A leucine on one of the target's helices lay at the centre of the site, where side chains from all three helices of the starting binder met. The target was a gluconate 2-dehydrogenase subunit 3 family protein from Myxococcales, and the binder was a 65-residue minibinder. All structures and binding effects described here were model predictions, and experiments might show otherwise.

Target sequence: MMNRRTVLFGLGGALVLGCAGAAGRLSMGYAVPAGDVPIGLSERELSIVRAIVEVLCPEEEGLPGGLALGVHQRIDEEVWSMPQALADDVRSAISALELIPLARYGSRLSRLSPERRVEAFEWMLARAPRVVGQAANALKQMCGLFWYARDETWAAIGYDGPWVKTPRPPPSSVAYAALLAERRGA

Starting binder sequence: MSKKERVLLRFLKFFLGDDVDDDLDEETLKKAEELMEFVHSHGYQSFFERLSGFQKALNSFFGKS

Here is the predicted structure of the unmutated complex.
Amino acid sequence: MMNRRTVLFGLGGALVLGCAGAAGRLSMGYAVPAGDVPIGLSERELSIVRAIVEVLCPEEEGLPGGLALGVHQRIDEEVWSMPQALADDVRSAISALELIPLARYGSRLSRLSPERRVEAFEWMLARAPRVVGQAANALKQMCGLFWYARDETWAAIGYDGPWVKTPRPPPSSVAYAALLAERRGA
Amino acid sequence: MSKKERVLLRFLKFFLGDDVDDDLDEETLKKAEELMEFVHSHGYQSFFERLSGFQKALNSFFGKS
Repeated sequence: MMNRRTVLFGLGGALVLGCAGAAGRLSMGYAVPAGDVPIGLSERELSIVRAIVEVLCPEEEGLPGGLALGVHQRIDEEVWSMPQALADDVRSAISALELIPLARYGSRLSRLSPERRVEAFEWMLARAPRVVGQAANALKQMCGLFWYARDETWAAIGYDGPWVKTPRPPPSSVAYAALLAERRGA
Repeated sequence: MSKKERVLLRFLKFFLGDDVDDDLDEETLKKAEELMEFVHSHGYQSFFERLSGFQKALNSFFGKS
């Protein structure tokens, strides 16, 4: 069972494991498509998150993929709205997850083919030290909770009964949406 | 398997792992749908608030020992 304290310690520990040495030399070559806006994350970090979302939330018949539904942008919003210390831990965990596969798979996570990327992510969940596995699981949980929160995933299951209406968006979500629209309009 | 059942199975495997039996009974499908409704109805809460509530619901439905 994961809780906030466990997630925090796992993210912090992943920082220690993943940042050494070769990370600096392999920080180049990241970009995101037009329309993706790094606000809480750097462009590099959003590019890595996109690669994670691509394989954890794949498009299937009747179920839109997480990238099409903006799960990566929603993760950017979450990081933007977090207290600084948590945000820094998440950002560093993203970088660690990108680099840990180098030793076993010979490539950064985001550079692996989709099939190899799934394999590497599963290896991090199952076989890596507890702290790294906890960080990988936290990112996976973000992906799933943000993906299945979208109305479009419910349309795929054909649910037509009464819905509990989602509460009004909090002020932070309204503020983020305004920032996002401004950046896309500029 | 219907499209609804495929999506609900995918949802369960996402959160519970590949151990989930592909051949889901009606009770399990109902639990999956309730969990998915939980995720949707709490979609604006912070990740940590949702994680705690979701994990409690998941454990209640599928248990841990």

That leucine, target L145, was contacted by binder F15, V39, F47, R50 and F54. Binder helix 1 also reached target E60, Y148 and I157, helix 2 lay against target Y148, A149 and W154, and helix 3 extended toward target R74, E78 and L86. Each step tested one binder mutation against the running best, initially the starting design.

In step 1, K64R was predicted to be tolerated. The lysine, in the binder's C-terminal tail, had only grazed target M1, and the arginine found no stable partner. Binder R10 gained packing on target P58 and W147, without evident benefit. The starting design remained the running best.

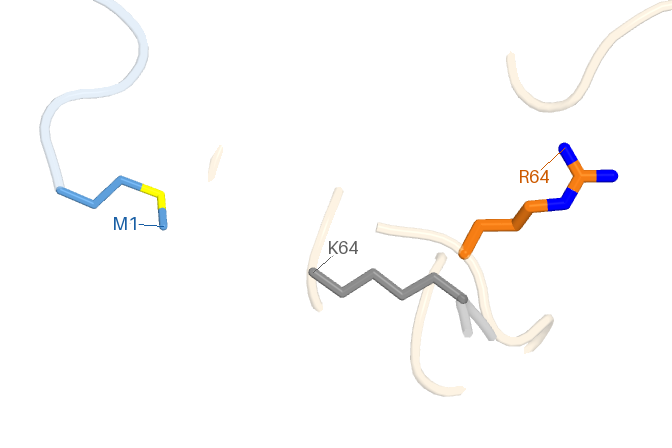
Binder K64R near target M1, with the old side chain in gray, the new one in orange and target residues in blue. These views use one predicted model apiece and draw its polar contacts as dashes; the discussion ignores those that don't recur across predictions.

Step 2 introduced V39I in helix 2, which was also predicted to be tolerated. Valine and isoleucine both packed on target L145, Y148 and A149, so this largely nonpolar patch appeared to accept an extra carbon without rewarding it. The mutation was not kept.

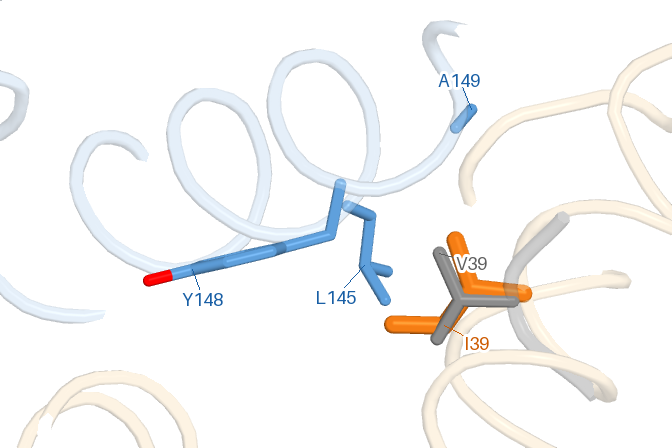
Binder V39I with target L145, Y148 and A149.

E37K, in step 3, was predicted to be advantageous. The glutamate in helix 2 had packed on target W154; the lysine kept that contact and reached target Y159, although binder H40 lost its packing on target D151. A long, positively charged side chain can lie favorably against aromatic rings, and removing an acid from the neighborhood of D151 may also have helped. This design became the running best.

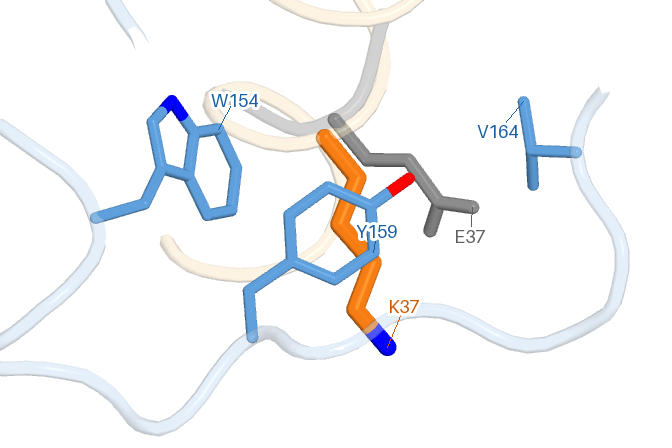
Binder E37K with target W154, Y159 and V164.

Step 4 tested F54Y in helix 3, and the change was predicted to be severely damaging. The tyrosine packed on target L145 as the phenylalanine had, but binder L51 lost its contacts with target Q141 and L145. The added hydroxyl may have been hard to accommodate in these nonpolar surroundings, disturbing how the helix sat. F54 was retained.

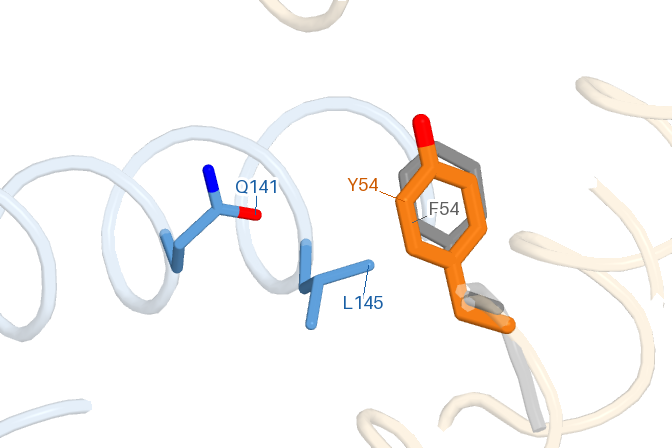
Binder F54Y with target Q141 and L145.

In step 5, R50L was predicted to be highly advantageous. The arginine in helix 3 had packed on target L145 and F146 and hydrogen-bonded to the L145 backbone, but it also sat close to the like charge of target R74. The leucine kept only the L145 packing. Elsewhere, binder Q45 gained a backbone hydrogen bond to R74, and binder H40 packed on target D151 again. Relief of charge repulsion probably outweighed the contacts given up. The running best now carried both E37K and R50L.

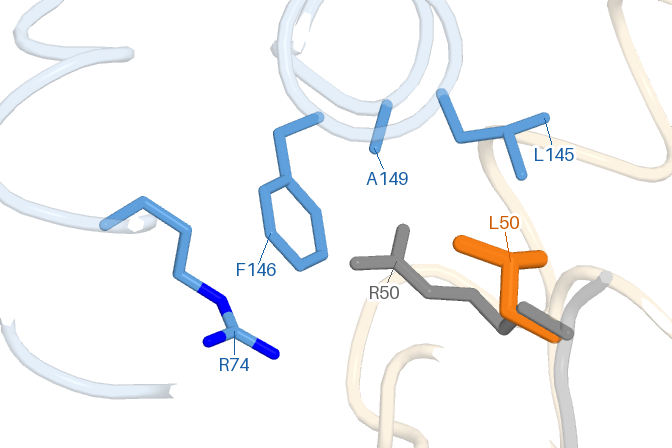
Binder R50L with target R74, L145, F146 and A149.

F47V followed in step 6 and was predicted to be very damaging. The phenylalanine in helix 3 had packed on target E78, Q141, M142 and L145. Valine kept the packing and backbone hydrogen bond with E78 and touched target F146, but lost the other partners, and the bond from binder Q45 to target R74 disappeared. The short, branched side chain apparently could not fill the space occupied by the ring, and it was discarded.

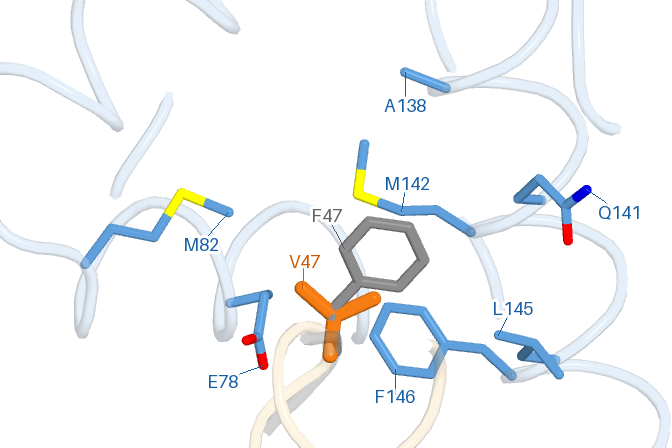
Binder F47V with target E78, M82, A138, Q141, M142, L145 and F146.

Step 7 made K37H, a mutation predicted to be tolerated. In the running best the lysine rested on target Y159, whereas the histidine packed on target W154 and W163. Since either residue served, the earlier gain may have owed more to losing the glutamate than to any particular aromatic contact. K37 stayed.

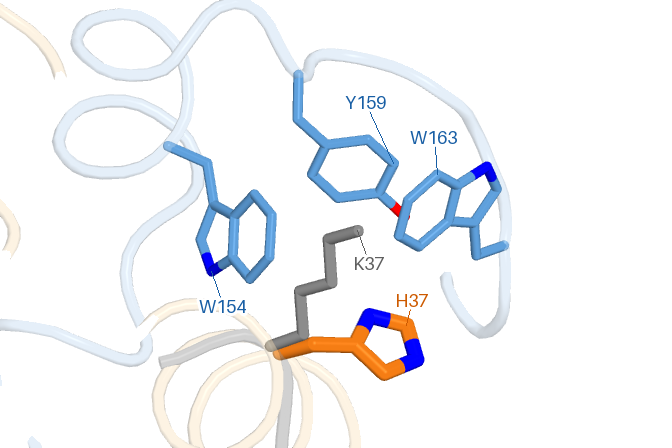
Binder K37H with target W154, Y159 and W163.

For F48R in step 8, the prediction was again that the change would be tolerated. Packing of this helix 3 residue on target L86 gave way to a marginal contact with target E78, while binder Y44 gained packing on target P170. The L86 contact therefore seemed dispensable, unlike those of neighboring binder F47. The running best was unchanged.

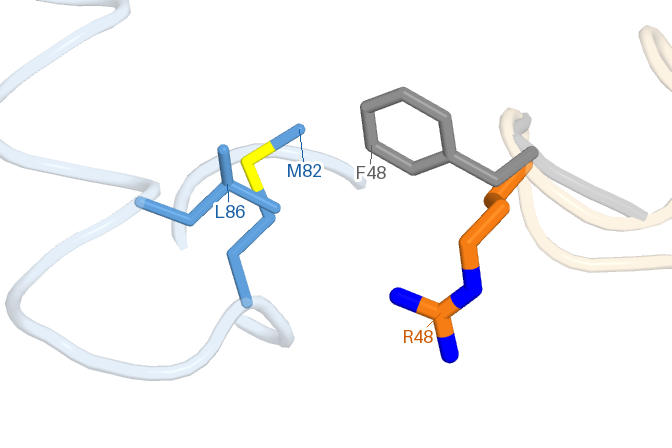
Binder F48R with target M82 and L86.

In step 9, F54I was predicted to be strongly damaging. The isoleucine scarcely reached target L145, and new packing of binder F14 on target W147 and Y148 did not compensate. Together with the tyrosine result, this suggested that position 54 needed both the reach of an aromatic ring and a nonpolar tip. The mutation was dropped.

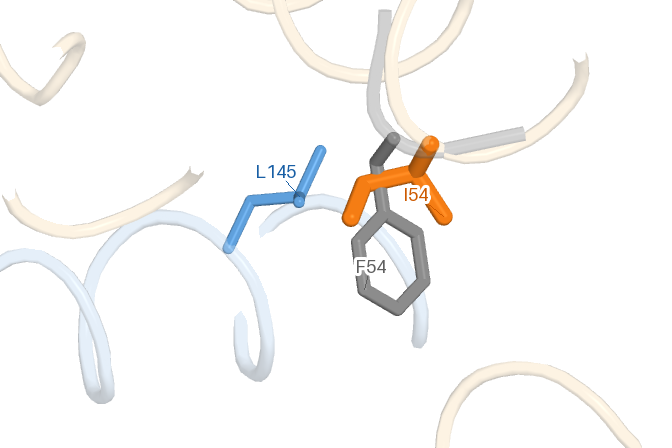
Binder F54I with target L145.

L50M, examined in step 10, was predicted to be tolerated. Methionine preserved the leucine's packing on target L145 and added target F146, with no clear gain. This fitted the view that an uncharged, hydrophobic side chain near target R74 mattered more than its exact shape. L50 was retained.

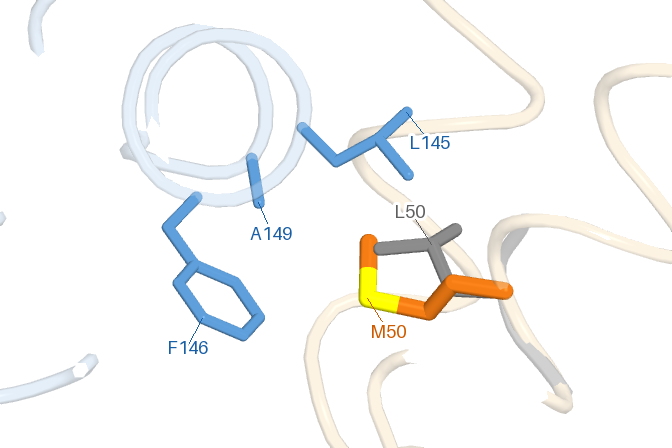
Binder L50M with target L145, F146 and A149.

Step 11 returned to V39I, now alongside K37 and L50, and it was once more predicted to be tolerated. Packing on target L145, Y148 and A149 persisted, and binder K37 picked up target W163. The larger side chain offered no advantage in this background either, so valine remained.

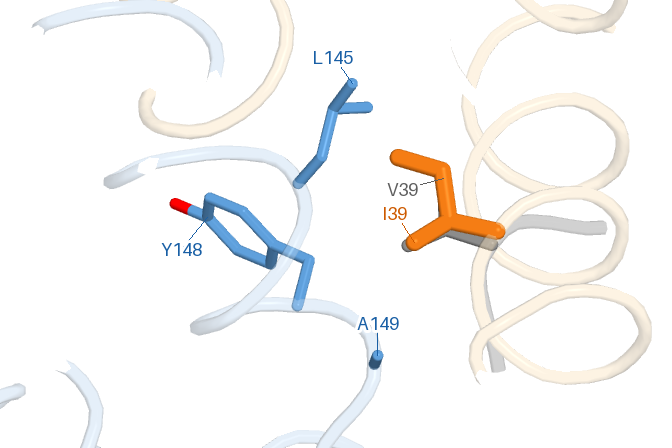
Binder V39I with target L145, Y148 and A149.

In step 12, K3R near the beginning of helix 1 was predicted to be tolerated. The lysine had brushed target G62 and A156, while the arginine packed more definitely on G62. Exchanging one positive side chain for another at the rim apparently mattered little, and the mutation was not carried forward.

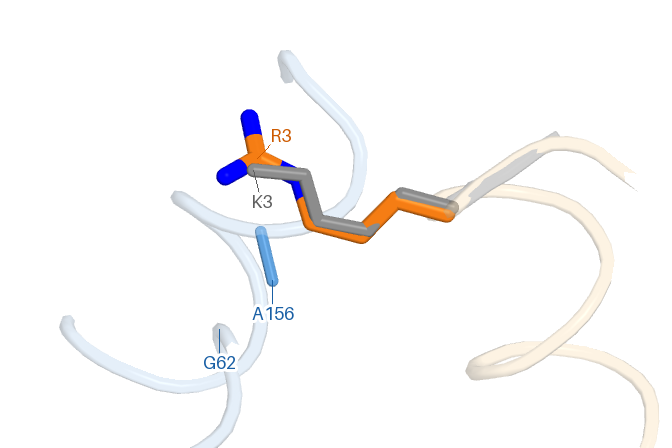
Binder K3R with target G62 and A156.

K4Q, the mutation in step 13, was likewise predicted to be tolerated. Lysine and glutamine both packed on target I157, suggesting that this helix 1 contact relied on the side chain's carbon atoms and not on its charge. The running best kept K4.

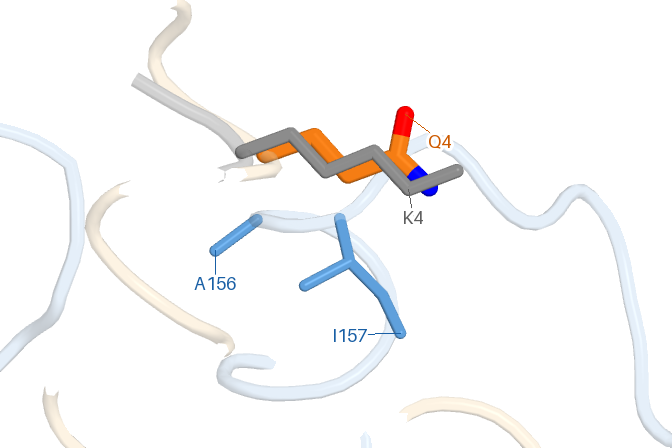
Binder K4Q with target A156 and I157.

Step 14 tested F11Y in helix 1, which was predicted to be damaging. Both rings packed on target Y148, so the contacts did not explain the loss. One possibility was that the hydroxyl became partly buried without a hydrogen-bonding partner. F11 was kept.

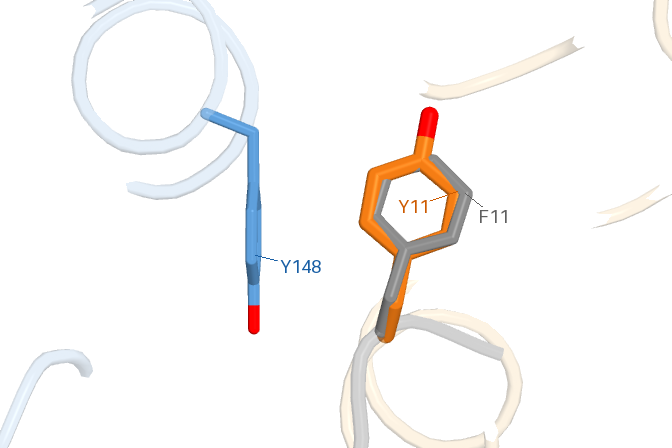
Binder F11Y with target Y148.

In step 15, R10G was predicted to be tolerated. The arginine in helix 1 had formed a salt bridge with target E60, hydrogen-bonded to the backbone of target P58, and packed on target P58, E60, L63 and W147. Glycine gave up all of this and only skimmed target Y148, while binder F11 gained a backbone hydrogen bond to Y148 and binder F14 gained packing on it. These gains may have offset the loss, or the arginine's contacts may have contributed little. The mutation was not adopted.

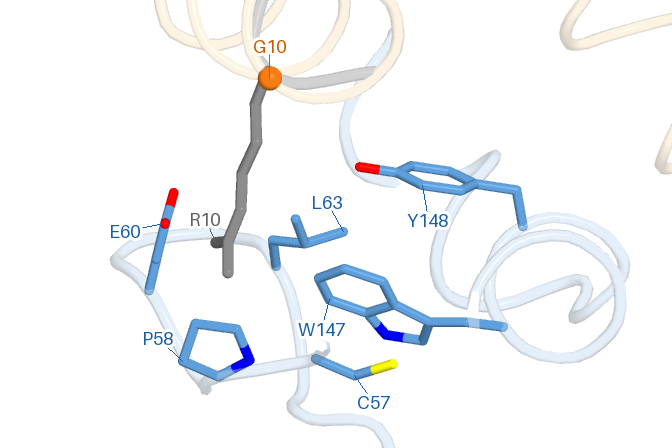
Binder R10G with target C57, P58, E60, L63, W147 and Y148.

The best design overall was the one from step 5, carrying E37K and R50L. It was predicted to be far better than the starting design, and its interface was modelled with confidence.

Final binder sequence: MSKKERVLLRFLKFFLGDDVDDDLDEETLKKAEELMKFVHSHGYQSFFELLSGFQKALNSFFGKS

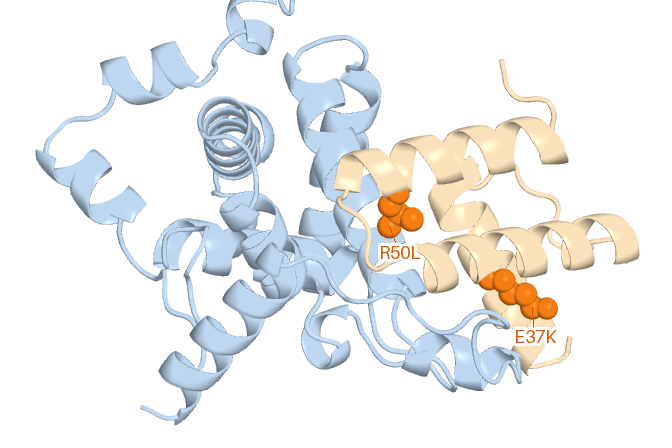
The final complex, with the target in pale blue, the binder in pale orange and the side chains that differ from the start as orange spheres.

Overall, the predictions favored a binder that covered target L145 and Y148 with closely fitting nonpolar side chains. Phenylalanine was preferred at binder position 47, against target Q141, M142 and L145; at position 54, against L145; and at position 11, against Y148. Smaller branched residues at 47 or 54, and a ring hydroxyl at 11 or 54, were the changes to avoid. Binder F14, F15, M36, H40 and L51 also lined the interface, but were never varied.

Around this core, the predictions favored leucine or methionine at binder position 50, avoiding a positive charge beside target R74. At position 37, facing the target's aromatic W154 and Y159, lysine or histidine was preferred to glutamate. Valine and isoleucine served equally at position 39, while positions 3, 4, 10, 48 and 64 each accepted the replacement tried, even when that cost a salt bridge.